Tuning a minibinder against a Brachyspira methyltransferase domain

The target is a methyltransferase domain-containing protein from Brachyspira, possibly just one domain of it: MFDVFTSFETIEHVNDEDTQMKEVKRVLKKGGLYILSTPNNWGLTEFHVKDYDYFSIKELVSKYFKIQKIYNQNSETANTKRQIIETTESNYKEAECFIIVAIKE

The starting design is a 74-residue minibinder: MLEDLSIEELERRLREAIRKAVEKITAETIRKVYELGRLLGYKAAGLPPDSPFPPGFQVFVDLEKGKLKFRVFQ

Backbone model:
């Protein structure tokens, strides 16, 4: 059992996302934190088997966890520096990727 | 330079950043977790830090035991 599970750039490569969500929930402690990132509507590719947007990633995560915050993640001046701002109804389309912070109740 | 840090030092910094994010969820605490996680993932995958193709990266943390485990997907 873990206090935190982070998963960056992973869920879009998973064919059975519901099984992955159930596994994350099983290994997290009650009150544990799940932090994940996924591209915003980049389209399907050889490696991206799922294509999430603001609404579909929220829907998936909300089936299993209570979402605390969502952030837009964009590149700034270098690959190692990222702009991160809270996602809103007025800015969600501008995200390169989303970062979702959710909790196991 | 953060990109010059060893895997061990990146793990230590990531564990600390995750501890702070658990204490308080803010854009700054999440930014540190994300940036350190990306750097660790790139270094563990053997990718240059300027590669346009990030690896998939998962981290499991037990804060009580001070343990961090990670997996990289390419």
């Amino acid at each position: 059992m873990f206090d935190v599970f982070t998963s960056f750039e992973t869920i879009e490569h998973v064919n059975d996302e519901d099984t992955q969500m159930k596994e994350v929930k099983r290994v997290l402690k009650k009150g544990g934190l799940y932090i994940l990132s996924t591209p915003n509507n980049w389209g399907l590719t050889e490696f991206h088997v799922k294509d999430y947007d603001y609404f579909s990633i929220k829907e998936l995560v909300s089936k299993y966890f209570k979402i605390q915050k969502i952030y837009n993640q964009n590149s700034e001046t270098a690959n190692t520096k990222r702009q991160i701002i809270e996602t809103t109804e007025s800015n969600y389309k501008e995200a390169e990727c989303f970062i979702i912070v959710a909790i196991k109740e | 330079m953060l990109e010059d840090l060893s895997i061990e030092e990146l793990e230590r910094r990531l564990r600390e950043a995750i501890r702070k994010a658990v204490e308080k969820i803010t854009a700054e605490t999440i930014r540190k977790v994300y940036e350190l996680g990306r750097l660790l993932g790139y270094k563990a995958a053997g990718l240059p830090p300027d590669s346009p193709f990030p690896p998939g990266f998962q981290v499991f943390v037990d804060l009580e035991k001070g343990k961090l485990k990670f997996r990289v997907f390419q």

All the structures and outcomes here come from computation, and none has been measured in the lab.

The site has two main parts. The binder's first strand pairs with target residues Asp3 to Phe8 through backbone hydrogen bonds. Beside it, the binder's second helix and the preceding loop cover a largely hydrophobic patch made of target Phe8, Tyr71, Ile99 and Val101, and the helix runs on toward a polar target loop spanning Asn79 to Arg82. Each mutant makes a single swap in the incumbent, the best design so far.

Binder Leu39, in the second helix, has no consistent contact with the target. Does tyrosine in its place give better predicted affinity than the starting design has?

Prediction: No, about equal affinity. The tyrosine rests against target Thr80, while binder Phe57 and Gln58 lose contacts with target Thr10. Gain and loss may cancel, and leucine stays.

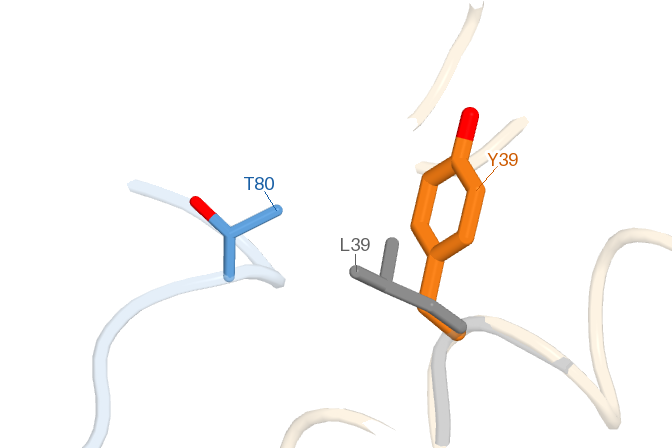
Tyrosine in place of binder Leu39 near target Thr80, with the old side chain gray, the new one orange and the target's residues blue. Each close-up shows one of several predicted models, with close polar atoms joined by dashes; the text follows the consensus of the predictions, so the two can differ.

Binder Phe73, on the second strand, also lacks a regular partner. Could isoleucine in its place give a tighter modelled hold on the target?

Prediction: Yes, a tighter hold. Ile73 packs against target Thr10, and binder Arg38 gains a hydrogen bond to the backbone of target Asn79. The smaller, branched side chain may fit beside the threonine more easily than a ring does. This mutant becomes the incumbent.

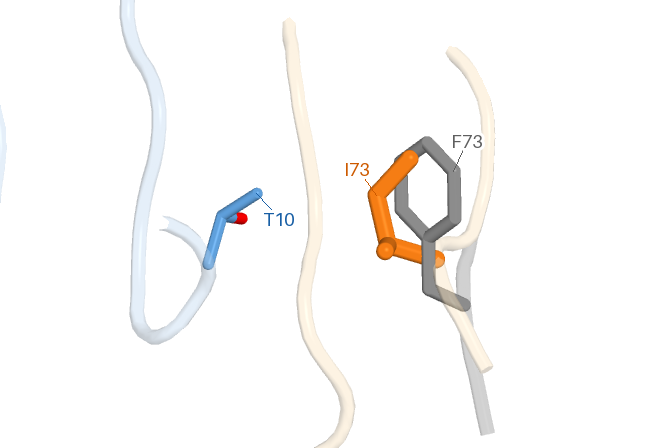
Isoleucine in place of binder Phe73, with target Thr10.

Pro55, in a binder loop, only grazes target Phe8 and Glu9. Is predicted binding gained or reduced with glycine in place of Pro55?

Prediction: Reduced. Glycine just skims target Glu9, Thr10 and His13, and binder Arg38 lets go of target Asn79 and Arg82. Proline restricts a backbone and glycine frees it, so the proline probably helps shape the approach to the pairing strand. It is kept.

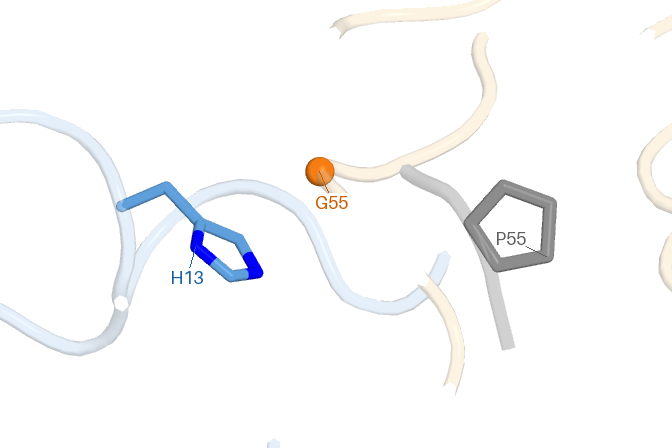
Glycine in place of binder Pro55 near target His13, with the old binder overlaid on the new pose.

Arg31, in the binder's second helix, leans on target Ile84. Would ordering glutamine in place of Arg31 be expected to give me a better binder?

Prediction: No, a worse binder. Glutamine still meets Ile84 and hydrogen bonds to the backbone of target Arg82. However, binder Ile25 loses target Tyr71, and binder Tyr34 loses target Glu9 and Ser37. Those losses may outweigh the new bond, and arginine stays.

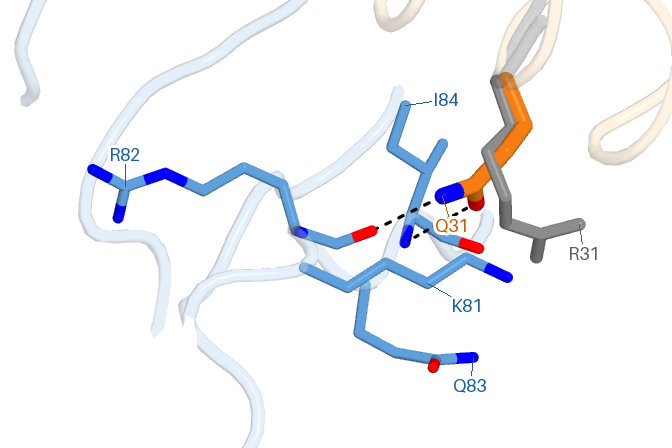
Glutamine in place of binder Arg31, with target Lys81, Arg82, Gln83 and Ile84.

A turn further along, binder Glu35 lies against target Lys81 and Arg82 and hydrogen bonds to the latter's backbone. Does alanine in place of Glu35 improve on the incumbent's computed affinity?

Prediction: No, about equal affinity. Alanine makes no lasting contact, and binder Arg38 loses its bond to the backbone of target Asn79. The glutamate's interactions seem to be worth little, perhaps because water competes for them. The incumbent stands.

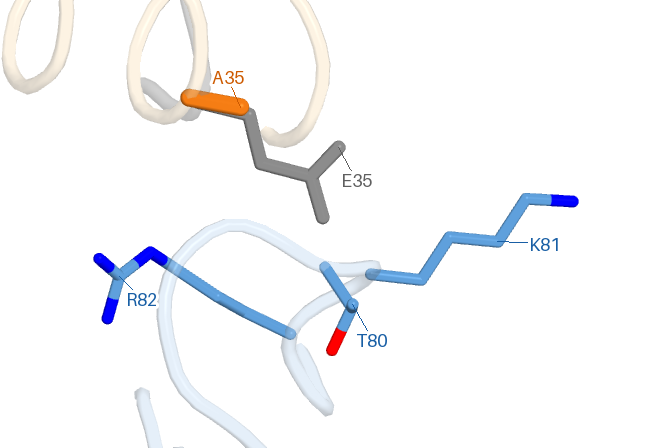
Alanine in place of binder Glu35, with target Thr80, Lys81 and Arg82.

Val59, in the middle of the binder's first strand, pairs backbone to backbone with target Thr6. Could tryptophan in place of Val59 tighten the predicted hold?

Prediction: No, a looser hold. The pairing survives and tryptophan adds packing against Thr6, but binder Pro54 leaves target Glu9, and binder Arg38 loses contacts with the target's polar loop. The bulky ring may disturb how the binder sits, and valine is a natural strand former. Val59 remains.

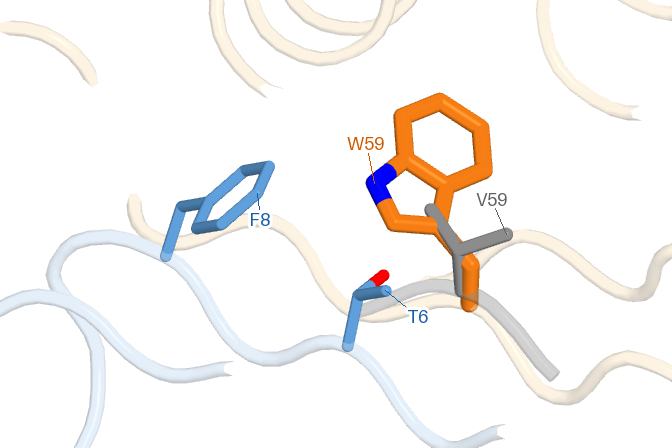
Tryptophan in place of binder Val59, with target Thr6 and Phe8.

Ile30, in the binder's second helix, nestles among target Tyr71, Ile99 and Val101. Is modelled binding gained or reduced with tyrosine in place of Ile30?

Prediction: Greatly reduced. Tyrosine keeps Ile99 but trades the other partners for target Phe8, Ile84 and Gln73, hydrogen bonding to the last. Binder Ile25 comes away from target Gln68 and Lys69, and binder Ala27 from target Tyr71. The ring is probably too long for the isoleucine's niche and displaces its neighbours. Ile30 is kept.

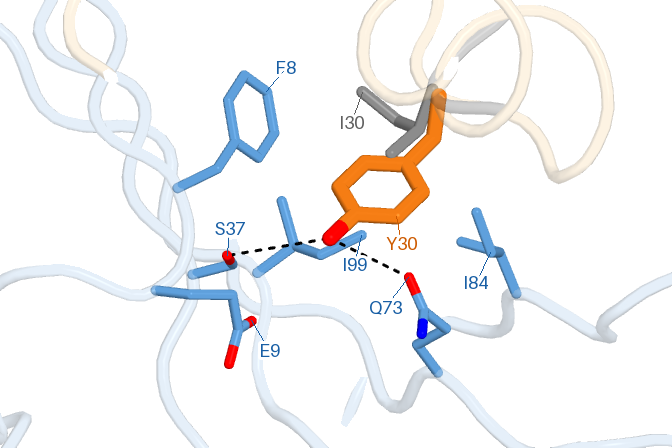
Tyrosine in place of binder Ile30 among target Phe8, Gln73, Ile84 and Ile99, with the old binder overlaid on the new pose.

Binder Leu63, in the loop after the first strand, touches target Asp3 and hydrogen bonds to it through its own backbone. Would arginine in place of Leu63 be predicted to make a better binder?

Prediction: No, an equivalent binder. Arginine keeps the same contacts and, despite its positive charge, forms no salt bridge with Asp3. One does appear between binder Asp62 and target Lys29, without evident benefit. Leucine stays.

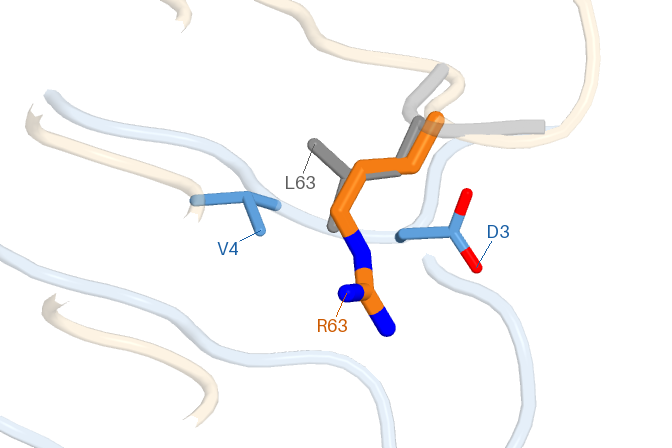
Arginine in place of binder Leu63, with target Asp3 and Val4.

Does tyrosine in place of binder Leu63, at that same contact with target Asp3, give better predicted affinity?

Prediction: No, about equal affinity. The Asp3 contacts persist, and binder Asp62 again pairs with target Lys29. A hydrogen bond made by the backbone likely leaves the side chain free to vary. The incumbent is unchanged.

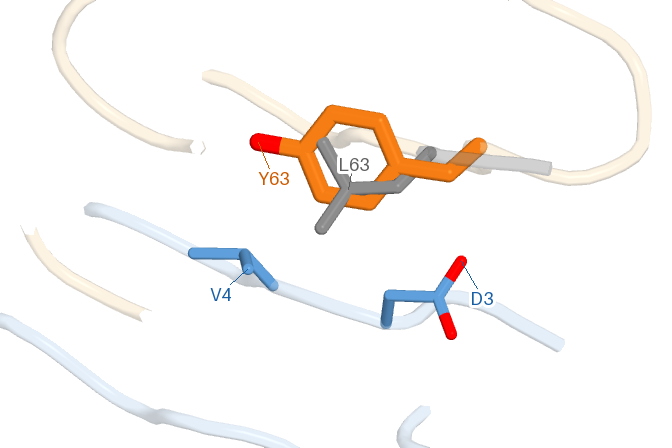
Tyrosine in place of binder Leu63, with target Asp3 and Val4.

Glu3, near the binder's amino terminus, just brushes target Thr80. Could glutamine in place of Glu3 give a tighter computed hold?

Prediction: No, the hold stays similar. Glutamine is equally peripheral, which suggests that the negative charge here matters little. The swap is not carried forward.

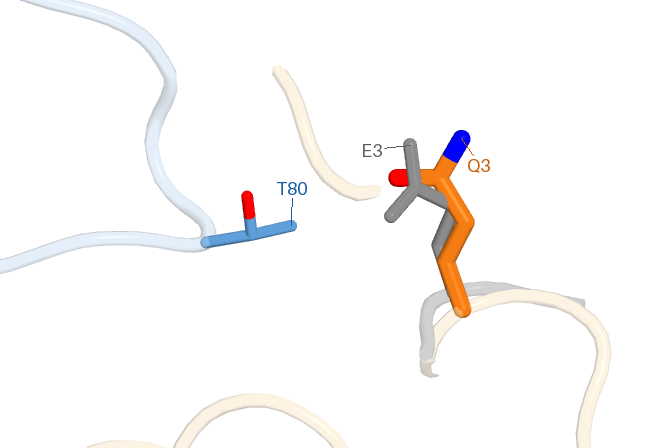
Glutamine in place of binder Glu3, with target Thr80.

Binder Glu35 still rests on target Lys81 and Arg82 and bonds to the Arg82 backbone. Is predicted binding gained or reduced with glutamine in its place?

Prediction: Neither; it is essentially unchanged. Glutamine only grazes target Thr80, and binder Arg38 loses contacts with target Asn79 and Arg82. As with alanine, this edge of the interface appears to tolerate losses. Glutamate stays.

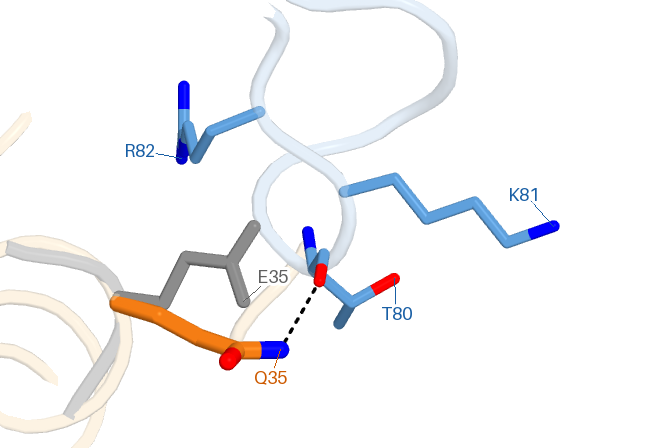
Glutamine in place of binder Glu35, with target Thr80, Lys81 and Arg82.

Asp50, in a binder loop, scarcely reaches target Asn79. Should I expect a better binder if I order serine in place of Asp50?

Prediction: No, an equivalent binder. Serine makes the same glancing contact, so there is probably little to win or lose by the swap. The incumbent carries on.

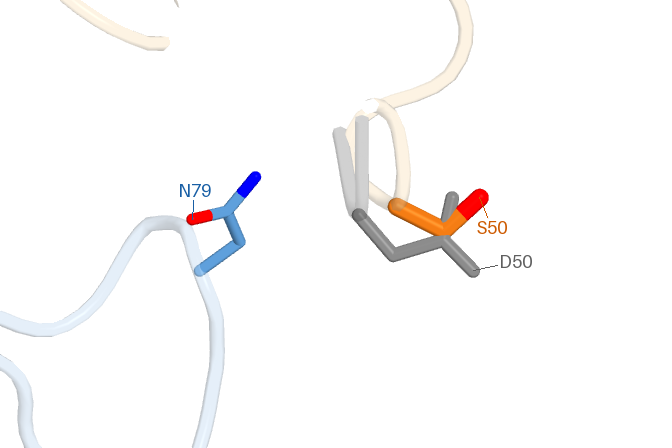
Serine in place of binder Asp50, with target Asn79.

Gln58, on the binder's first strand, packs against target Phe5, Ser7 and Thr10 and hydrogen bonds to target Ser7 and Gln20. Does aspartate in place of Gln58 give better modelled affinity than the incumbent has?

Prediction: Yes, better affinity. Aspartate stays against Phe5 and Ser7, and its hydrogen bonds now go to Ser7 and Thr10. A short side chain ending in a carboxylate seems well suited to these hydroxyl groups. The gain comes even though binder Arg38 loses its bonds to target Asn79 and its packing against target Arg82. This mutant, carrying Asp58 and Ile73, is the new incumbent.

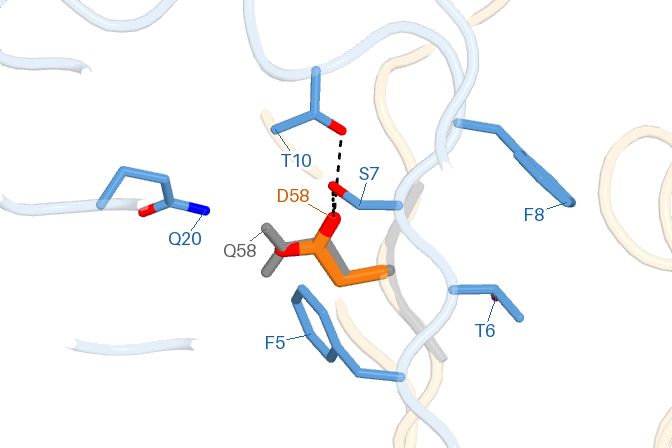
Aspartate in place of binder Gln58, with target Phe5, Ser7, Thr10 and Gln20.

Binder Asp58 now links target Ser7 and Thr10 beside target Phe5. Could threonine in place of Asp58 tighten the predicted hold?

Prediction: No, a looser hold. Threonine keeps the Phe5 contact and the Ser7 bond, but loses the Thr10 bond and the packing against Ser7. Binder Arg38 recovers its contacts without making up the difference. Engaging both hydroxyls, perhaps helped by the charge, looks like aspartate's advantage, and Asp58 is kept.

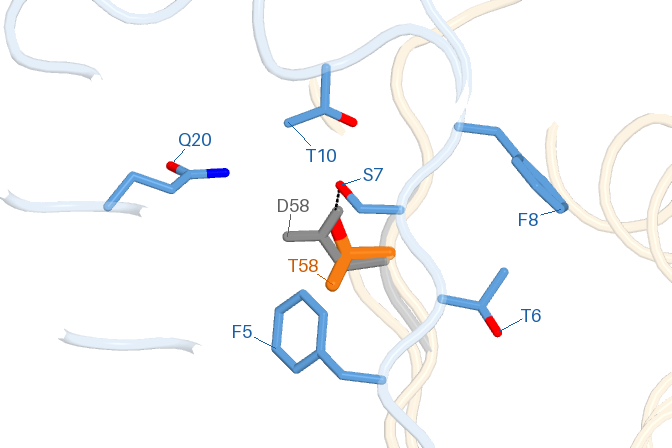
Threonine in place of binder Asp58, with target Phe5, Ser7, Thr10 and Gln20.

Binder Leu63 continues to touch and hydrogen bond to target Asp3. Is computed binding gained or reduced with methionine in its place?

Prediction: Neither; it is about the same. Methionine reproduces the contacts, as arginine and tyrosine do, supporting the idea that the backbone does the work here. Leucine remains.

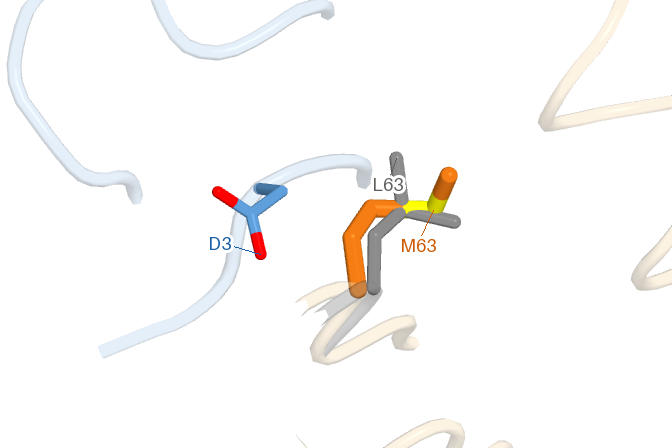
Methionine in place of binder Leu63, with target Asp3.

In this incumbent, binder Glu35 lies along target Thr80, Lys81 and Arg82, still bonded to the Arg82 backbone. Would ordering aspartate in place of Glu35 be expected to give me a better binder?

Prediction: No, an equivalent binder. Aspartate exchanges those contacts for a salt bridge with Arg82. Binder Arg38 also settles against target Glu9 and Arg82, and binder Lys69 against target Phe2. Why these additions bring no gain is unclear from the contacts. Glu35 stays.

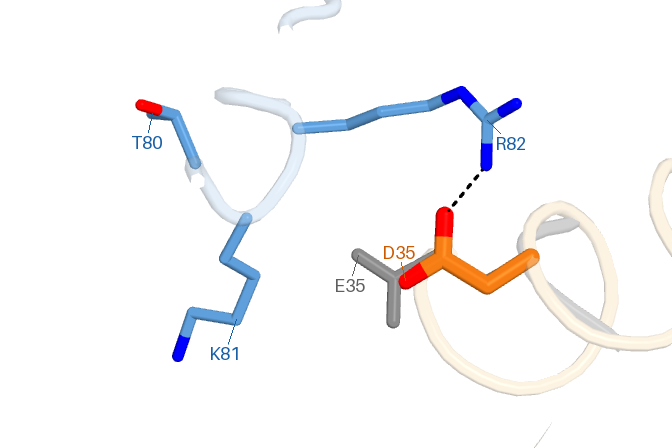
Aspartate in place of binder Glu35, with target Thr80, Lys81 and Arg82.

Gly56 opens the binder's first strand, in faint contact with target Phe8, Glu9 and Thr10. Does threonine in place of Gly56 give better predicted affinity?

Prediction: No, poorer affinity. The new side chain meets target Thr10, but neighbouring binder Phe57 loses its backbone hydrogen bond to that residue. Binder Val33 also parts from target Phe8, and binder Tyr34 from target Ser37. Glycine probably allows a close approach that a branched side chain obstructs, and it is retained.

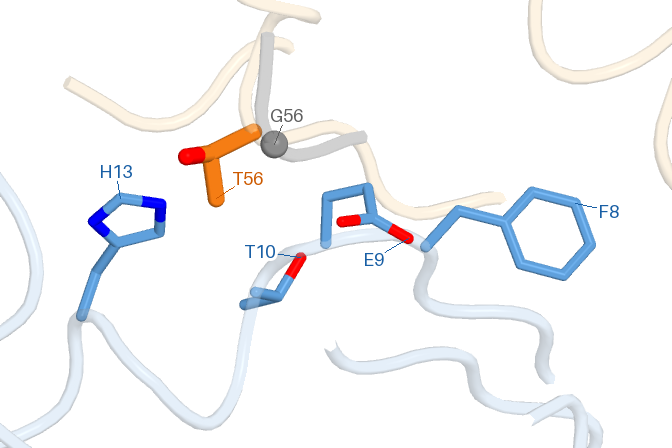
Threonine in place of binder Gly56, with target Phe8, Glu9, Thr10 and His13.

The best design overall has isoleucine in place of Phe73 and aspartate in place of Gln58. It is predicted to be far better than the start, and its interface is modelled with confidence.

Its sequence is: MLEDLSIEELERRLREAIRKAVEKITAETIRKVYELGRLLGYKAAGLPPDSPFPPGFDVFVDLEKGKLKFRVIQ

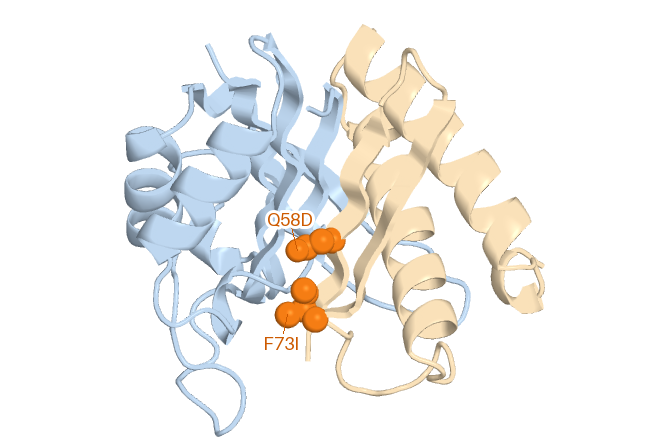
The whole final complex, with the target pale blue, the binder pale orange and the changed binder side chains, Asp58 and Ile73, as orange spheres.

So what does this target want? The predictions favor a binder strand whose Phe57, Val59 and Val61 pair with the target's backbone, with Phe60 covering target Phe2 and Phe5. They favor aspartate at binder position 58 to engage target Ser7 and Thr10, and a branched aliphatic side chain at binder position 73 to pack against Thr10. They prefer the binder's rigid Pro55, tiny Gly56 and compact Val59, and argue against loosening the first or enlarging the other two.

On the hydrophobic patch, the modelled interface rests on binder Ile25, Ala27, Ile30, Val33 and Tyr34. Only Ile30 is varied here, and its aliphatic side chain is strongly favored over tyrosine. Next to it, binder Arg31 is favored over glutamine. Binder positions 3, 35, 39, 50 and 63 accept the swaps tried with little predicted effect. Above all, the predictions advise against buying a new local contact at the cost of the packing around it.